User: The target is a metallophosphoesterase family protein from Legionella, possibly just one domain of it: MKLAWLTDIHLNFLDIESRQKFYEEISATKCDALLISGDITEAPCVVELMNEMAKQIKKPIYFVVGNHDYYKGTICDVRSTLTTLSKENDLLFWLPATGIQVLERRSINF
The starting binder is an antibody Fv: VH: EVQLVQSGAEVKKPGASVKVSCKASGYIFTLYRIHWVRQAPGQGLEWMGRINNLTGETNYAQKFQGRVTMTRDTSISTAYMELSRLRSDDTAVYYCARGDTDYWGQGTLVTVSS VL: QSVLTQPPSVSEAPRQRVTISCSGSSSNIGVDGVHWYQQLPGKAPKLLIYYDDERDAGVSDRFSGSKSGTSASLAISGLQSEDEADYYCAAFDYSLNSRVFGGGTKLTVL

Folding the sequences together gives this model.
């Protein structure tokens, strides 16, 4: 299993061309899934930018958010939004809603 | 390369239960959800629910709540859908699909007749 | 009654263009991505379009998707006899907390 682990990516600091290039670089790793921790964007943009990333990469994305992802929103609204986002988008997995999990490496040599 | 292979057709009597299996290969099973969708003869597609193969968490369509149970065995990369208290209008082809719906099983015909 | 409304059938001559509509609401198409599936007789459904307008890998550019408000459309240009199939739209409905399919549209190429 190959995970692309990303931290503090701050997508809201990038224009659309820069985000597209970033997604292309991720896709070039040929990862099985993404793991994203730390600051991704801000509350007003998080749904749009997470969906954009899922659409372009088309791989499972497991994520948590950082402090910046609550900026310009309320904690209750952002948590409700991320829970709903994980239900609506089958490639998005907001980790606090999924509970504590252990991702096992599938290293079965057969 | 990605394949979802379902168990074979079944004939059941009303009141019985059926358990359909869906064995995944060619990808890491736990990273994706599995959906179950059925199609009665001559009818459209009907979503039954989904399972998170990593956590076991399920989400069922209200119509099937209380009669459907979706499970998985991560050691053999297999998802299961069990439908209980069968009735004649449960006669359908049952499909599994990977969460991105790019890959579907071949379908399992379940016939419920007396 | 389907949550997403599609015409029961459409027909058009070979090499022409046809559009299949899908009407939903603010609880589904209005807030979520629309997917389109082709189902040939006796076969499992095949994903054509995901997230409104992205073609799945290997899908001809004769197929295109669009969304406006609470409605979506699948367009098929250069119609061929092999396009005769049932076509379904689908989306997540957050009021029902469920995936929903349209009732399906039978395409006939005359």
């Amino acid at each position: 299993m190959k995970l692309a682990w990303l931290t503090d990516i701050h997508l809201n600091f990038l224009d659309i061309e820069s985000r597209q290039k970033f997604y292309e670089e991720i896709s070039a790793t040929k990862c099985d899934a993404l793991l994203i921790s730390g600051d991704i964007t801000e509350a007003p943009c998080v749904v749009e930018l997470m969906n954009e990333m899922a659409k372009q990469i088309k791989k499972p994305i497991y994520f948590v958010v950082g402090n910046h992802d609550y900026y310009k929103g309320t904690i209750c609204d952002v948590r409700s939004t991320l829970t709903t986002l994980s239900k609506e988008n089958d490639l998005l997995f907001w980790l606090p809603a999924t509970g504590i999990q252990v991702l096992e490496r599938r290293s079965i040599n057969f | 390369e990605v394949q979802l292979v379902q168990s074979g057709a079944e004939v059941k009597k009303p009141g019985a239960s059926v358990k359909v299996s869906c064995k995944a290969s060619g990808y890491i099973f736990t990273l994706y959800r599995i959906h179950w969708v059925r199609q009665a003869p001559g009818q459209g597609l009907e979503w039954m629910g989904r399972i998170n193969n990593l956590t076991g968490e399920t989400n069922y369509a209200q119509k099937f709540q209380g009669r459907v149970t979706m499970t998985r065995d991560t050691s053999i990369s297999t998802a299961y859908m069990e439908l209980s208290r069968l009735r004649s209008d449960d006669t359908a082809v049952y499909y599994c699909a990977r969460g991105d719906t790019d890959y579907w099983g071949q379908g399992t015909l379940v016939t419920v007749s007396s | 009654q389907s949550v997403l409304t599609q015409p029961p059938s459409v027909s058009e001559a070979p090499r022409q263009r046809v559009t299949i509509s899908c009407s939903g609401s603010s609880s589904n198409i209005g807030v979520d991505g629309v997917h389109w599936y082709q189902q040939l007789p006796g076969k499992a459904p095949k994903l054509l379009i995901y997230y409104d307008d992205e073609r799945d890998a290997g899908v001809s550019d004769r197929f295109s998707g669009s969304k406006s408000g609470t409605s979506a459309s699948l367009a098929i240009s250069g119609l061929q006899s092999e396009d005769e199939a049932d076509y379904y739209c689908a989306a997540f409905d957050y009021s029902l907390n469920s995936r929903v399919f349209g009732g399906g549209t039978k395409l006939t190429v005359l």
Where does it sit?

Reply: The heavy chain (HC) covers a patch around target M1, D32 and Y62. The light chain (LC) faces target K55, K58 and E88, and both converge on target D90, in a loop. Residues marked HC or LC are the binder's, unmarked ones are the target's, and numbering is sequential along each chain. All structures and binding outcomes here are computed, not measured. Each mutant is compared with the reference, the best design so far.

User: What do HC T55N and LC R99A do?

Reply: This mutant comes out far behind in the prediction. HC T55 rests against T98 and Q101, while LC R99 forms a salt bridge with D90 and a hydrogen bond to the E88 backbone. The mutant cannot be placed reliably, so its contacts offer no explanation.

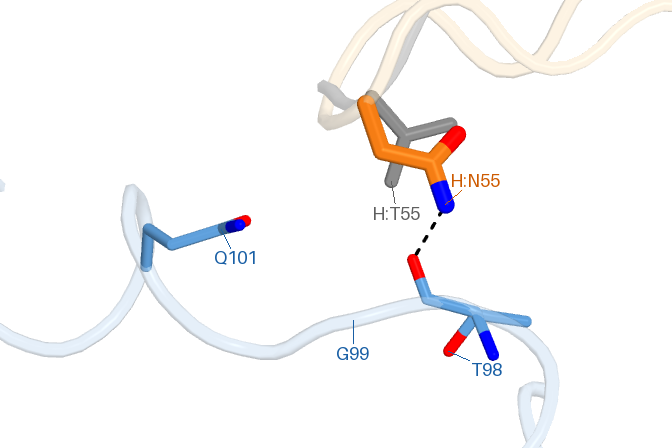
HC T55N beside T98 and Q101, with the old side chain gray, the new one orange and target residues blue. The close-ups each come from a single predicted structure, whose polar contacts are dashed; only those that persist from model to model count as bonds in the text.

User: And HC L54M with LC D56Y?

Reply: They come out level in the prediction. HC M54 keeps the leucine's contact with Y62 but leaves Q101 and L103, and LC Y56 gives up the salt bridge to K58. These peripheral contacts seem dispensable.

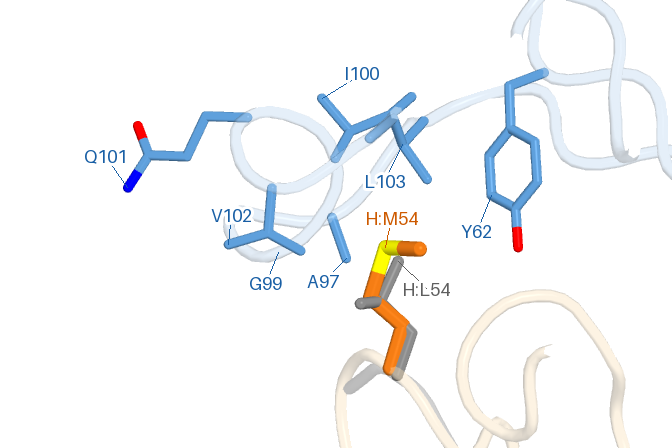
HC L54M near Y62, Q101 and L103.

User: What about HC T30V and HC N52R?

Reply: The pair is expected to reduce affinity. HC position 30 only grazes Y62 either way. HC N52 brushes F93 and T98, and the arginine is similarly loose near S86, K87, A97 and T98. Meanwhile HC R50 loses K87, and HC R33 loses its bond to the D90 backbone. Another long, positive side chain may unsettle these arginines.

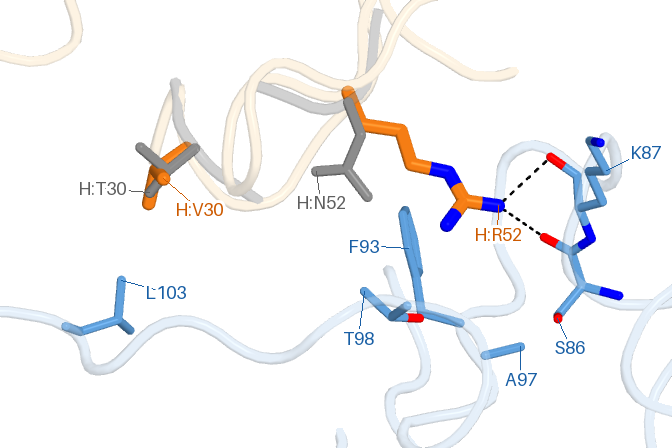
HC N52R and HC T30V, with S86, K87, F93 and T98.

User: HC I28V with LC F92I?

Reply: Predicted affinity is about unchanged. HC V28 keeps M1 but no longer reaches D32, and LC I92 keeps E88 but not K87. Smaller hydrophobic side chains appear tolerable at both positions.

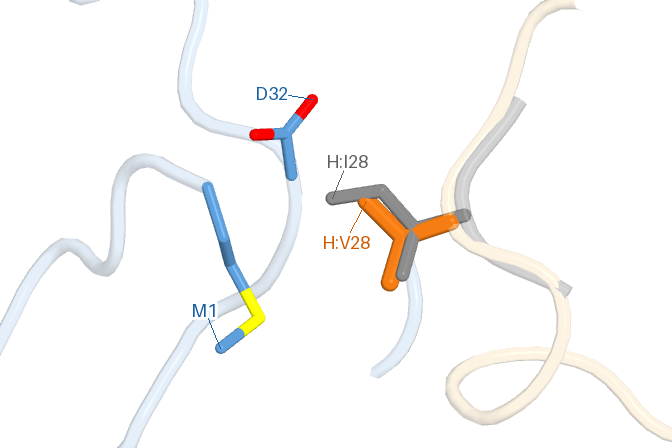
HC I28V beside M1 and D32.

User: How do HC T55N and LC Y94R fare?

Reply: They come out ahead in the prediction, and this mutant becomes the reference. LC Y94 hardly reaches E88, whereas the arginine lies against T84 and E88 and forms a salt bridge with the glutamate. HC N55 sits more loosely on T98 and Q101 than threonine does. The new charge pair is a plausible cause, though the edits come together. HC T55N is evidently acceptable here, which casts suspicion on LC R99A earlier.

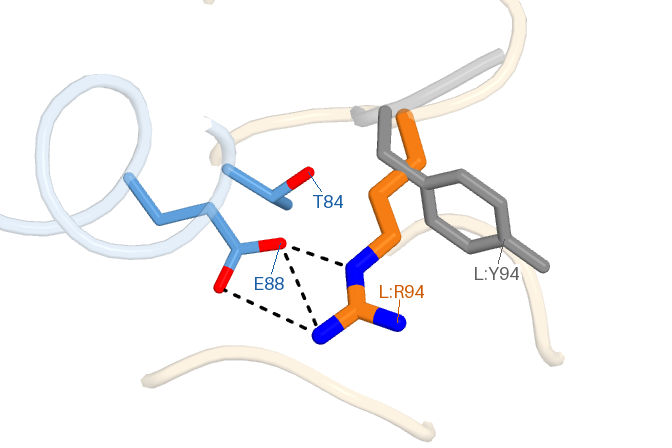
LC Y94R beside T84 and E88.

User: What happens with LC Y51D and LC F92Y?

Reply: A large drop in affinity is predicted. LC Y51 lies against K55 and N89 and hydrogen-bonds to N89, but aspartate keeps only the K55 contacts. LC Y92 retains K87 and E88, while HC L54 slips off Y62. A nearby lysine is apparently not enough to make a short acid a good substitute for the ring.

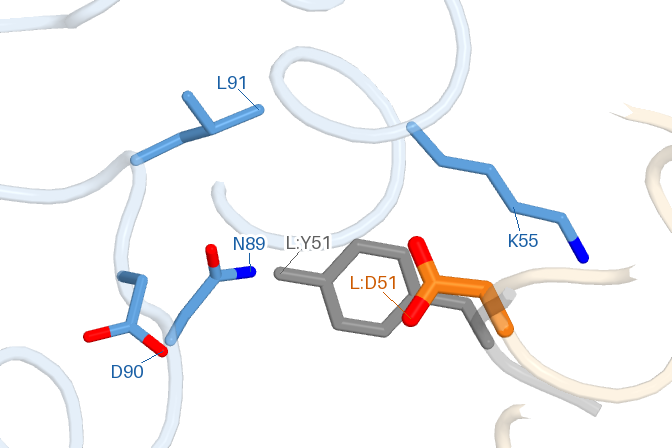
LC Y51D near K55 and N89.

User: And LC Y50K with LC Y51R?

Reply: The prediction puts this mutant level. LC K50 loses the tyrosine's hold on K55 and K58, and LC R51 only skims N51, E88 and N89. New bonds may compensate, from LC E54 to K58, LC N97 to K87 and HC R50 to the S86 backbone.

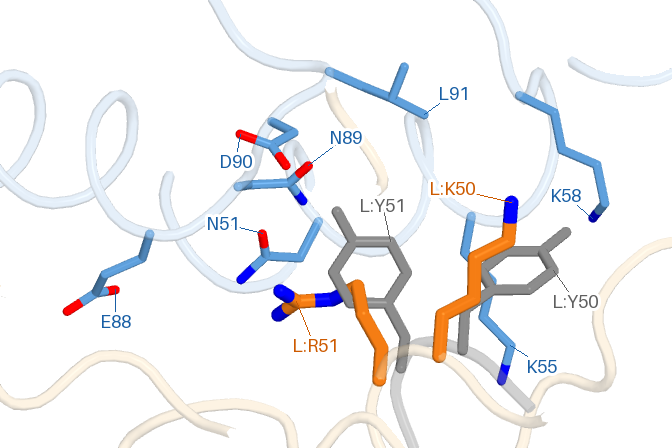
LC Y50K and LC Y51R, with N51, K55, K58 and N89.

User: LC Y51F with LC N97S?

Reply: Little change in affinity is expected. LC F51 loses N89 but stays on K55 and also meets N51. LC S97 gives up a faint contact with K87. The hydroxyl of LC Y51 therefore looks optional.

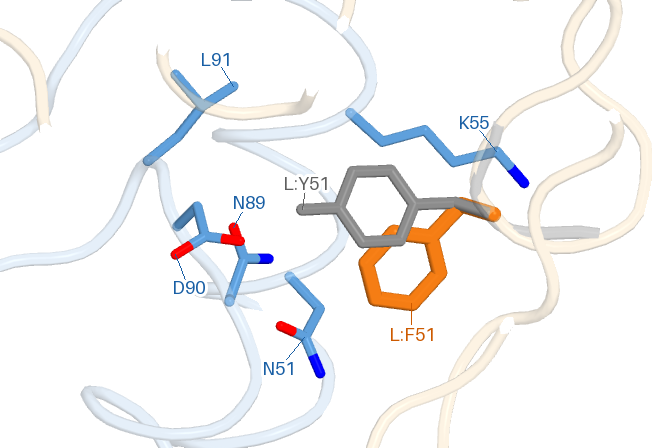
LC Y51F near N51, K55 and N89.

User: What about HC L31W and LC Y50E?

Reply: They come out far behind in the prediction. HC L31 nestles among M1, D32, A33 and Y62, and LC Y50 lies along K55 and K58. Tryptophan may be too bulky for the leucine's place, but with no trustworthy model of the complex, neither edit can be singled out.

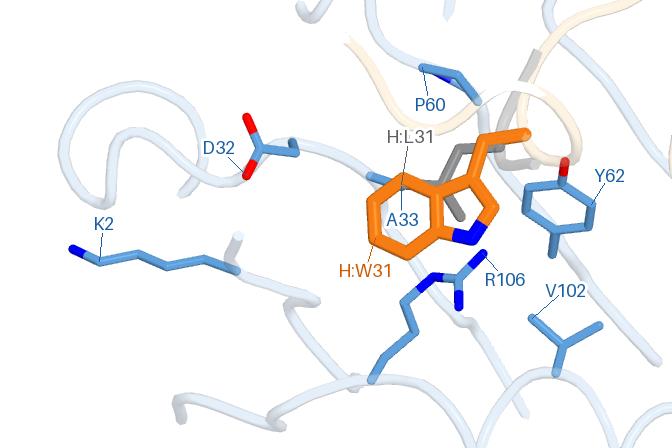
HC L31W among D32, A33, P60 and Y62.

User: And LC Y51D paired with LC D56L?

Reply: This mutant is expected to reduce affinity. LC D51 still touches K55 but loses its backbone bond there and all contact with N89, and LC Y50 also leaves K55. LC L56 cannot form the aspartate's salt bridge to K58, although LC E54 gains one to K55. Since LC D56Y is tolerated earlier, LC Y51D is the likelier cause.

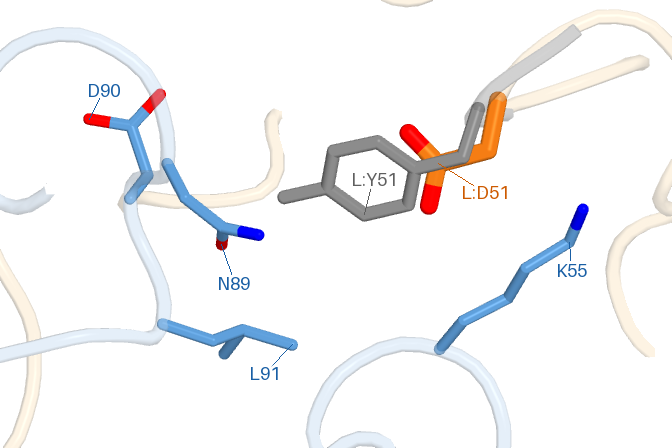
LC Y51D with K55, N89 and D90.

User: What do LC D32Y and LC R94Y do?

Reply: They come out even in the prediction. Reverting LC R94 removes its salt bridge to E88. However, LC D32 holds a negative charge close to that glutamate, and tyrosine replaces it with contact against T84 and E88. Relief of that repulsion may offset the loss.

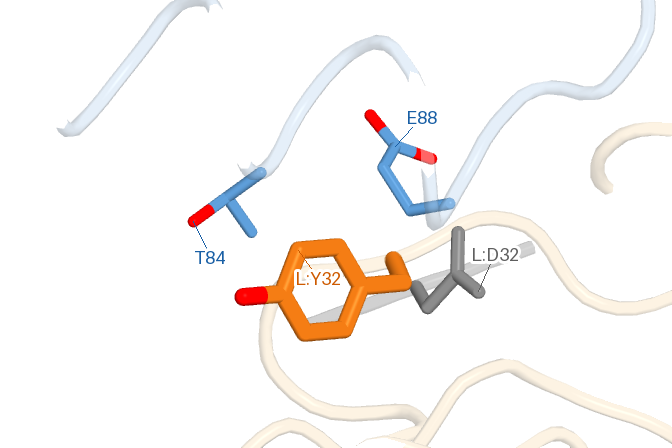
LC D32Y beside T84 and E88.

User: HC T30A with LC R99L?

Reply: The prediction places it far behind. HC position 30 remains at the fringe of Y62, while LC L99 loses the salt bridge and makes no lasting target contact. Taking a positive partner from D90 is the probable cost.

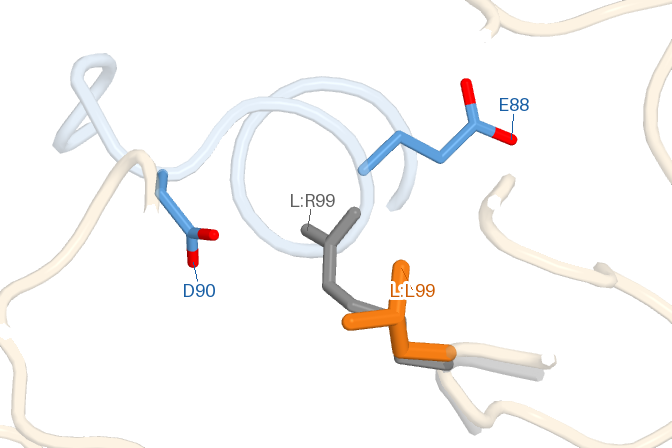
LC R99L near E88 and D90.

User: How about LC D32Y with LC F92N?

Reply: Affinity is expected to fall. LC Y32 replaces the repulsion with a hydrogen bond to E88, and LC N92 bonds to the E88 backbone. But the phenylalanine's packing against K87 and E88 is gone, and LC R94 loosens from T84 and E88. Hydrogen bonds may not repay the lost nonpolar contact.

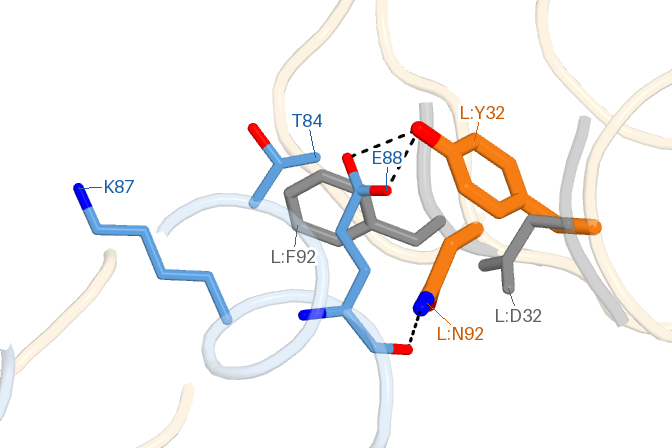
LC F92N and LC D32Y, with T84, K87 and E88.

User: And HC I28T with LC D32N?

Reply: This pair is expected to enhance affinity, and it becomes the reference. LC N32 is about the size of aspartate but uncharged, so it touches and hydrogen-bonds to E88 instead of repelling it. HC T28 draws back from M1 and D32, and LC E54 gains a salt bridge to K58. Removing the repulsion is an attractive explanation, though neither edit appears alone.

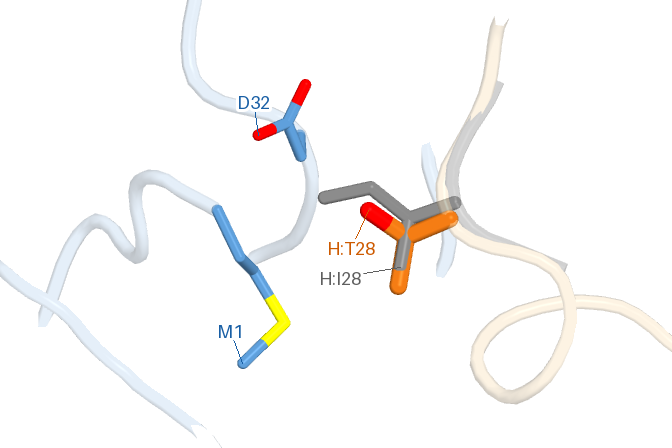
HC I28T beside M1 and D32.

User: What about HC T28E and LC R99Y?

Reply: They come out behind in the prediction. HC E28 fits closer to M1 and D32, but brings its negative charge next to that aspartate. LC Y99 touches and hydrogen-bonds to D90 without supplying the arginine's charge. Either change could hurt.

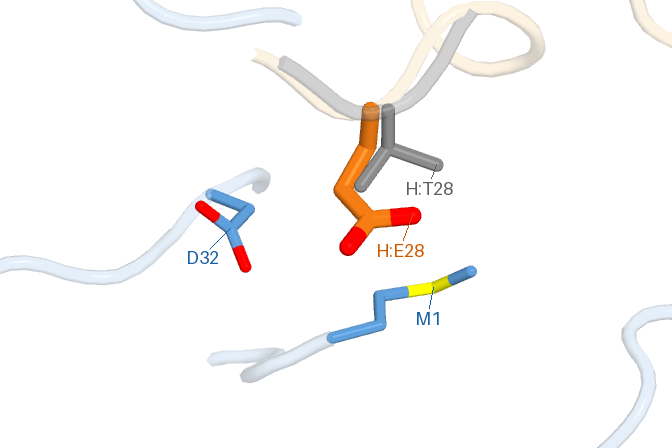
HC T28E next to M1 and D32.

User: LC Y51V with LC R99G?

Reply: Reduced affinity is predicted. LC V51 stays on K55 but loses the tyrosine's contact and hydrogen bond with N51, and LC G99 has no side chain to offer D90. Both losses may contribute.

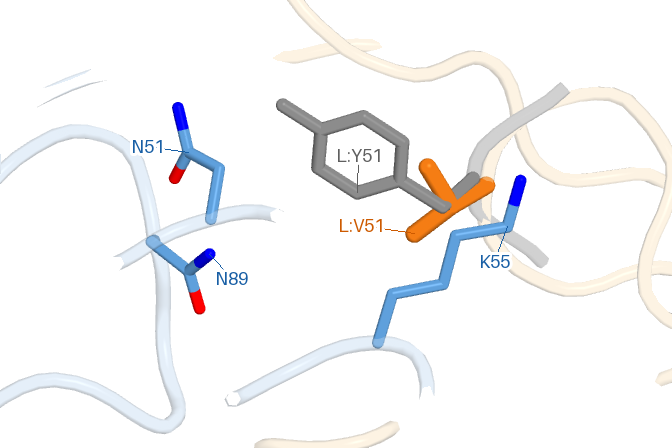
LC Y51V near N51, K55 and N89.

User: And HC D100S with LC R99K?

Reply: This mutant holds level in the prediction. HC S100 touches L91 as the aspartate does. LC K99 loses the salt bridge and has no stable target contact, so that bridge is not indispensable. Keeping a positive charge in the vicinity of D90 may suffice.

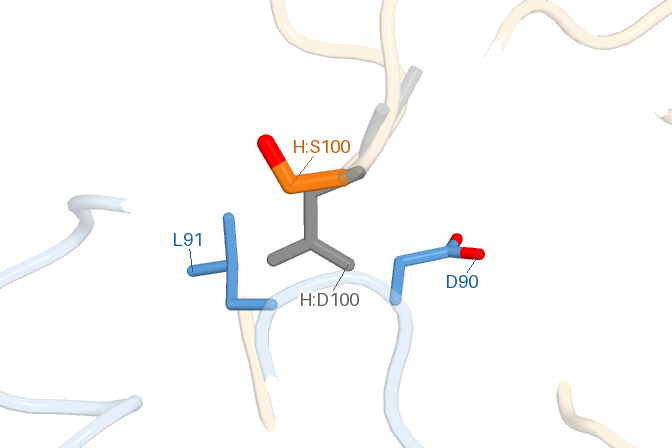
HC D100S beside D90 and L91.

User: What do HC D100G and LC R94W do?

Reply: They are expected to reduce affinity. HC G100 trades contact with L91 for a backbone hydrogen bond to D90. LC W94 loses the salt bridge and only brushes E88, and LC Y50 loosens from K55 and K58. The lost charge pair and the missing side chain could each matter.

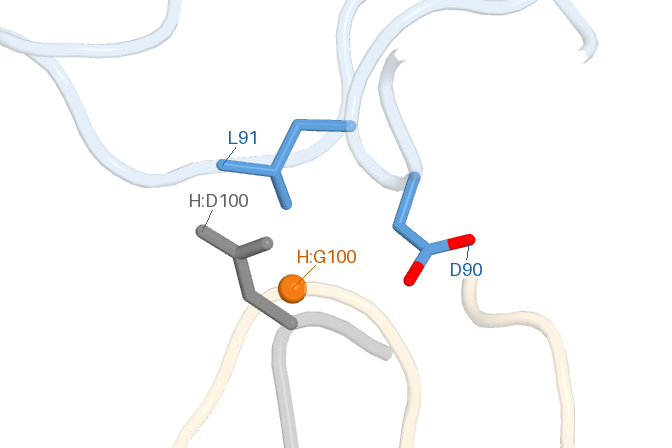
HC D100G beside D90 and L91.

User: Which design is best overall?

Reply: The one carrying HC I28T, HC T55N, LC D32N and LC Y94R: VH: EVQLVQSGAEVKKPGASVKVSCKASGYTFTLYRIHWVRQAPGQGLEWMGRINNLNGETNYAQKFQGRVTMTRDTSISTAYMELSRLRSDDTAVYYCARGDTDYWGQGTLVTVSS VL: QSVLTQPPSVSEAPRQRVTISCSGSSSNIGVNGVHWYQQLPGKAPKLLIYYDDERDAGVSDRFSGSKSGTSASLAISGLQSEDEADYYCAAFDRSLNSRVFGGGTKLTVL

It comes out far ahead of the start in the prediction, with moderate confidence in the modelled interface. In that model, HC N55 also hydrogen-bonds to the T98 backbone.

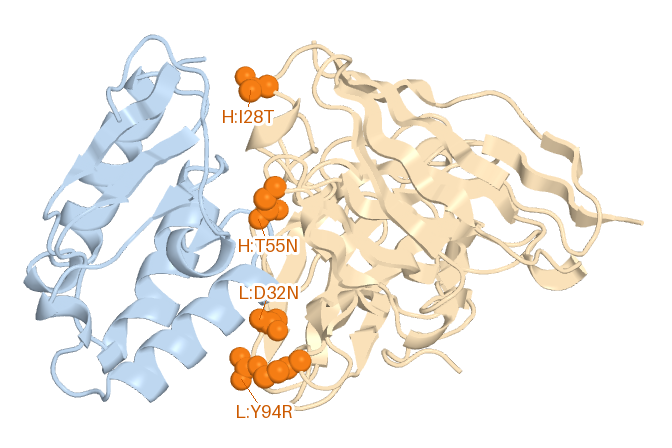
The whole final complex, with the target pale blue, the binder pale orange and side chains that differ from the start as orange spheres.

User: So what does this target want from a binder?

Reply: The predictions favor positive and hydrogen-bonding partners for its acidic residues. D90 is held by HC R33, HC H35, HC R50 and LC R99. Every mutant with an uncharged residue at LC position 99 falls behind, while lysine is tolerated. Around E88, they favor arginine at LC position 94, neutral asparagine at LC position 32 and a hydrophobic body at LC position 92.

Near K55 and K58, the favored design combines LC Y50 and LC Y51 with the acids LC D53 and LC E54. LC position 51 seems to need a large side chain: phenylalanine and arginine are tolerated, whereas mutants with aspartate or valine fall behind. HC L31 fills the patch by Y62, and HC D100 or a serine there meets L91.

The predictions also argue against acids facing E88 or D32, tryptophan at HC position 31 and an extra arginine at HC position 52. Because the edits come in pairs, each preference remains an inference.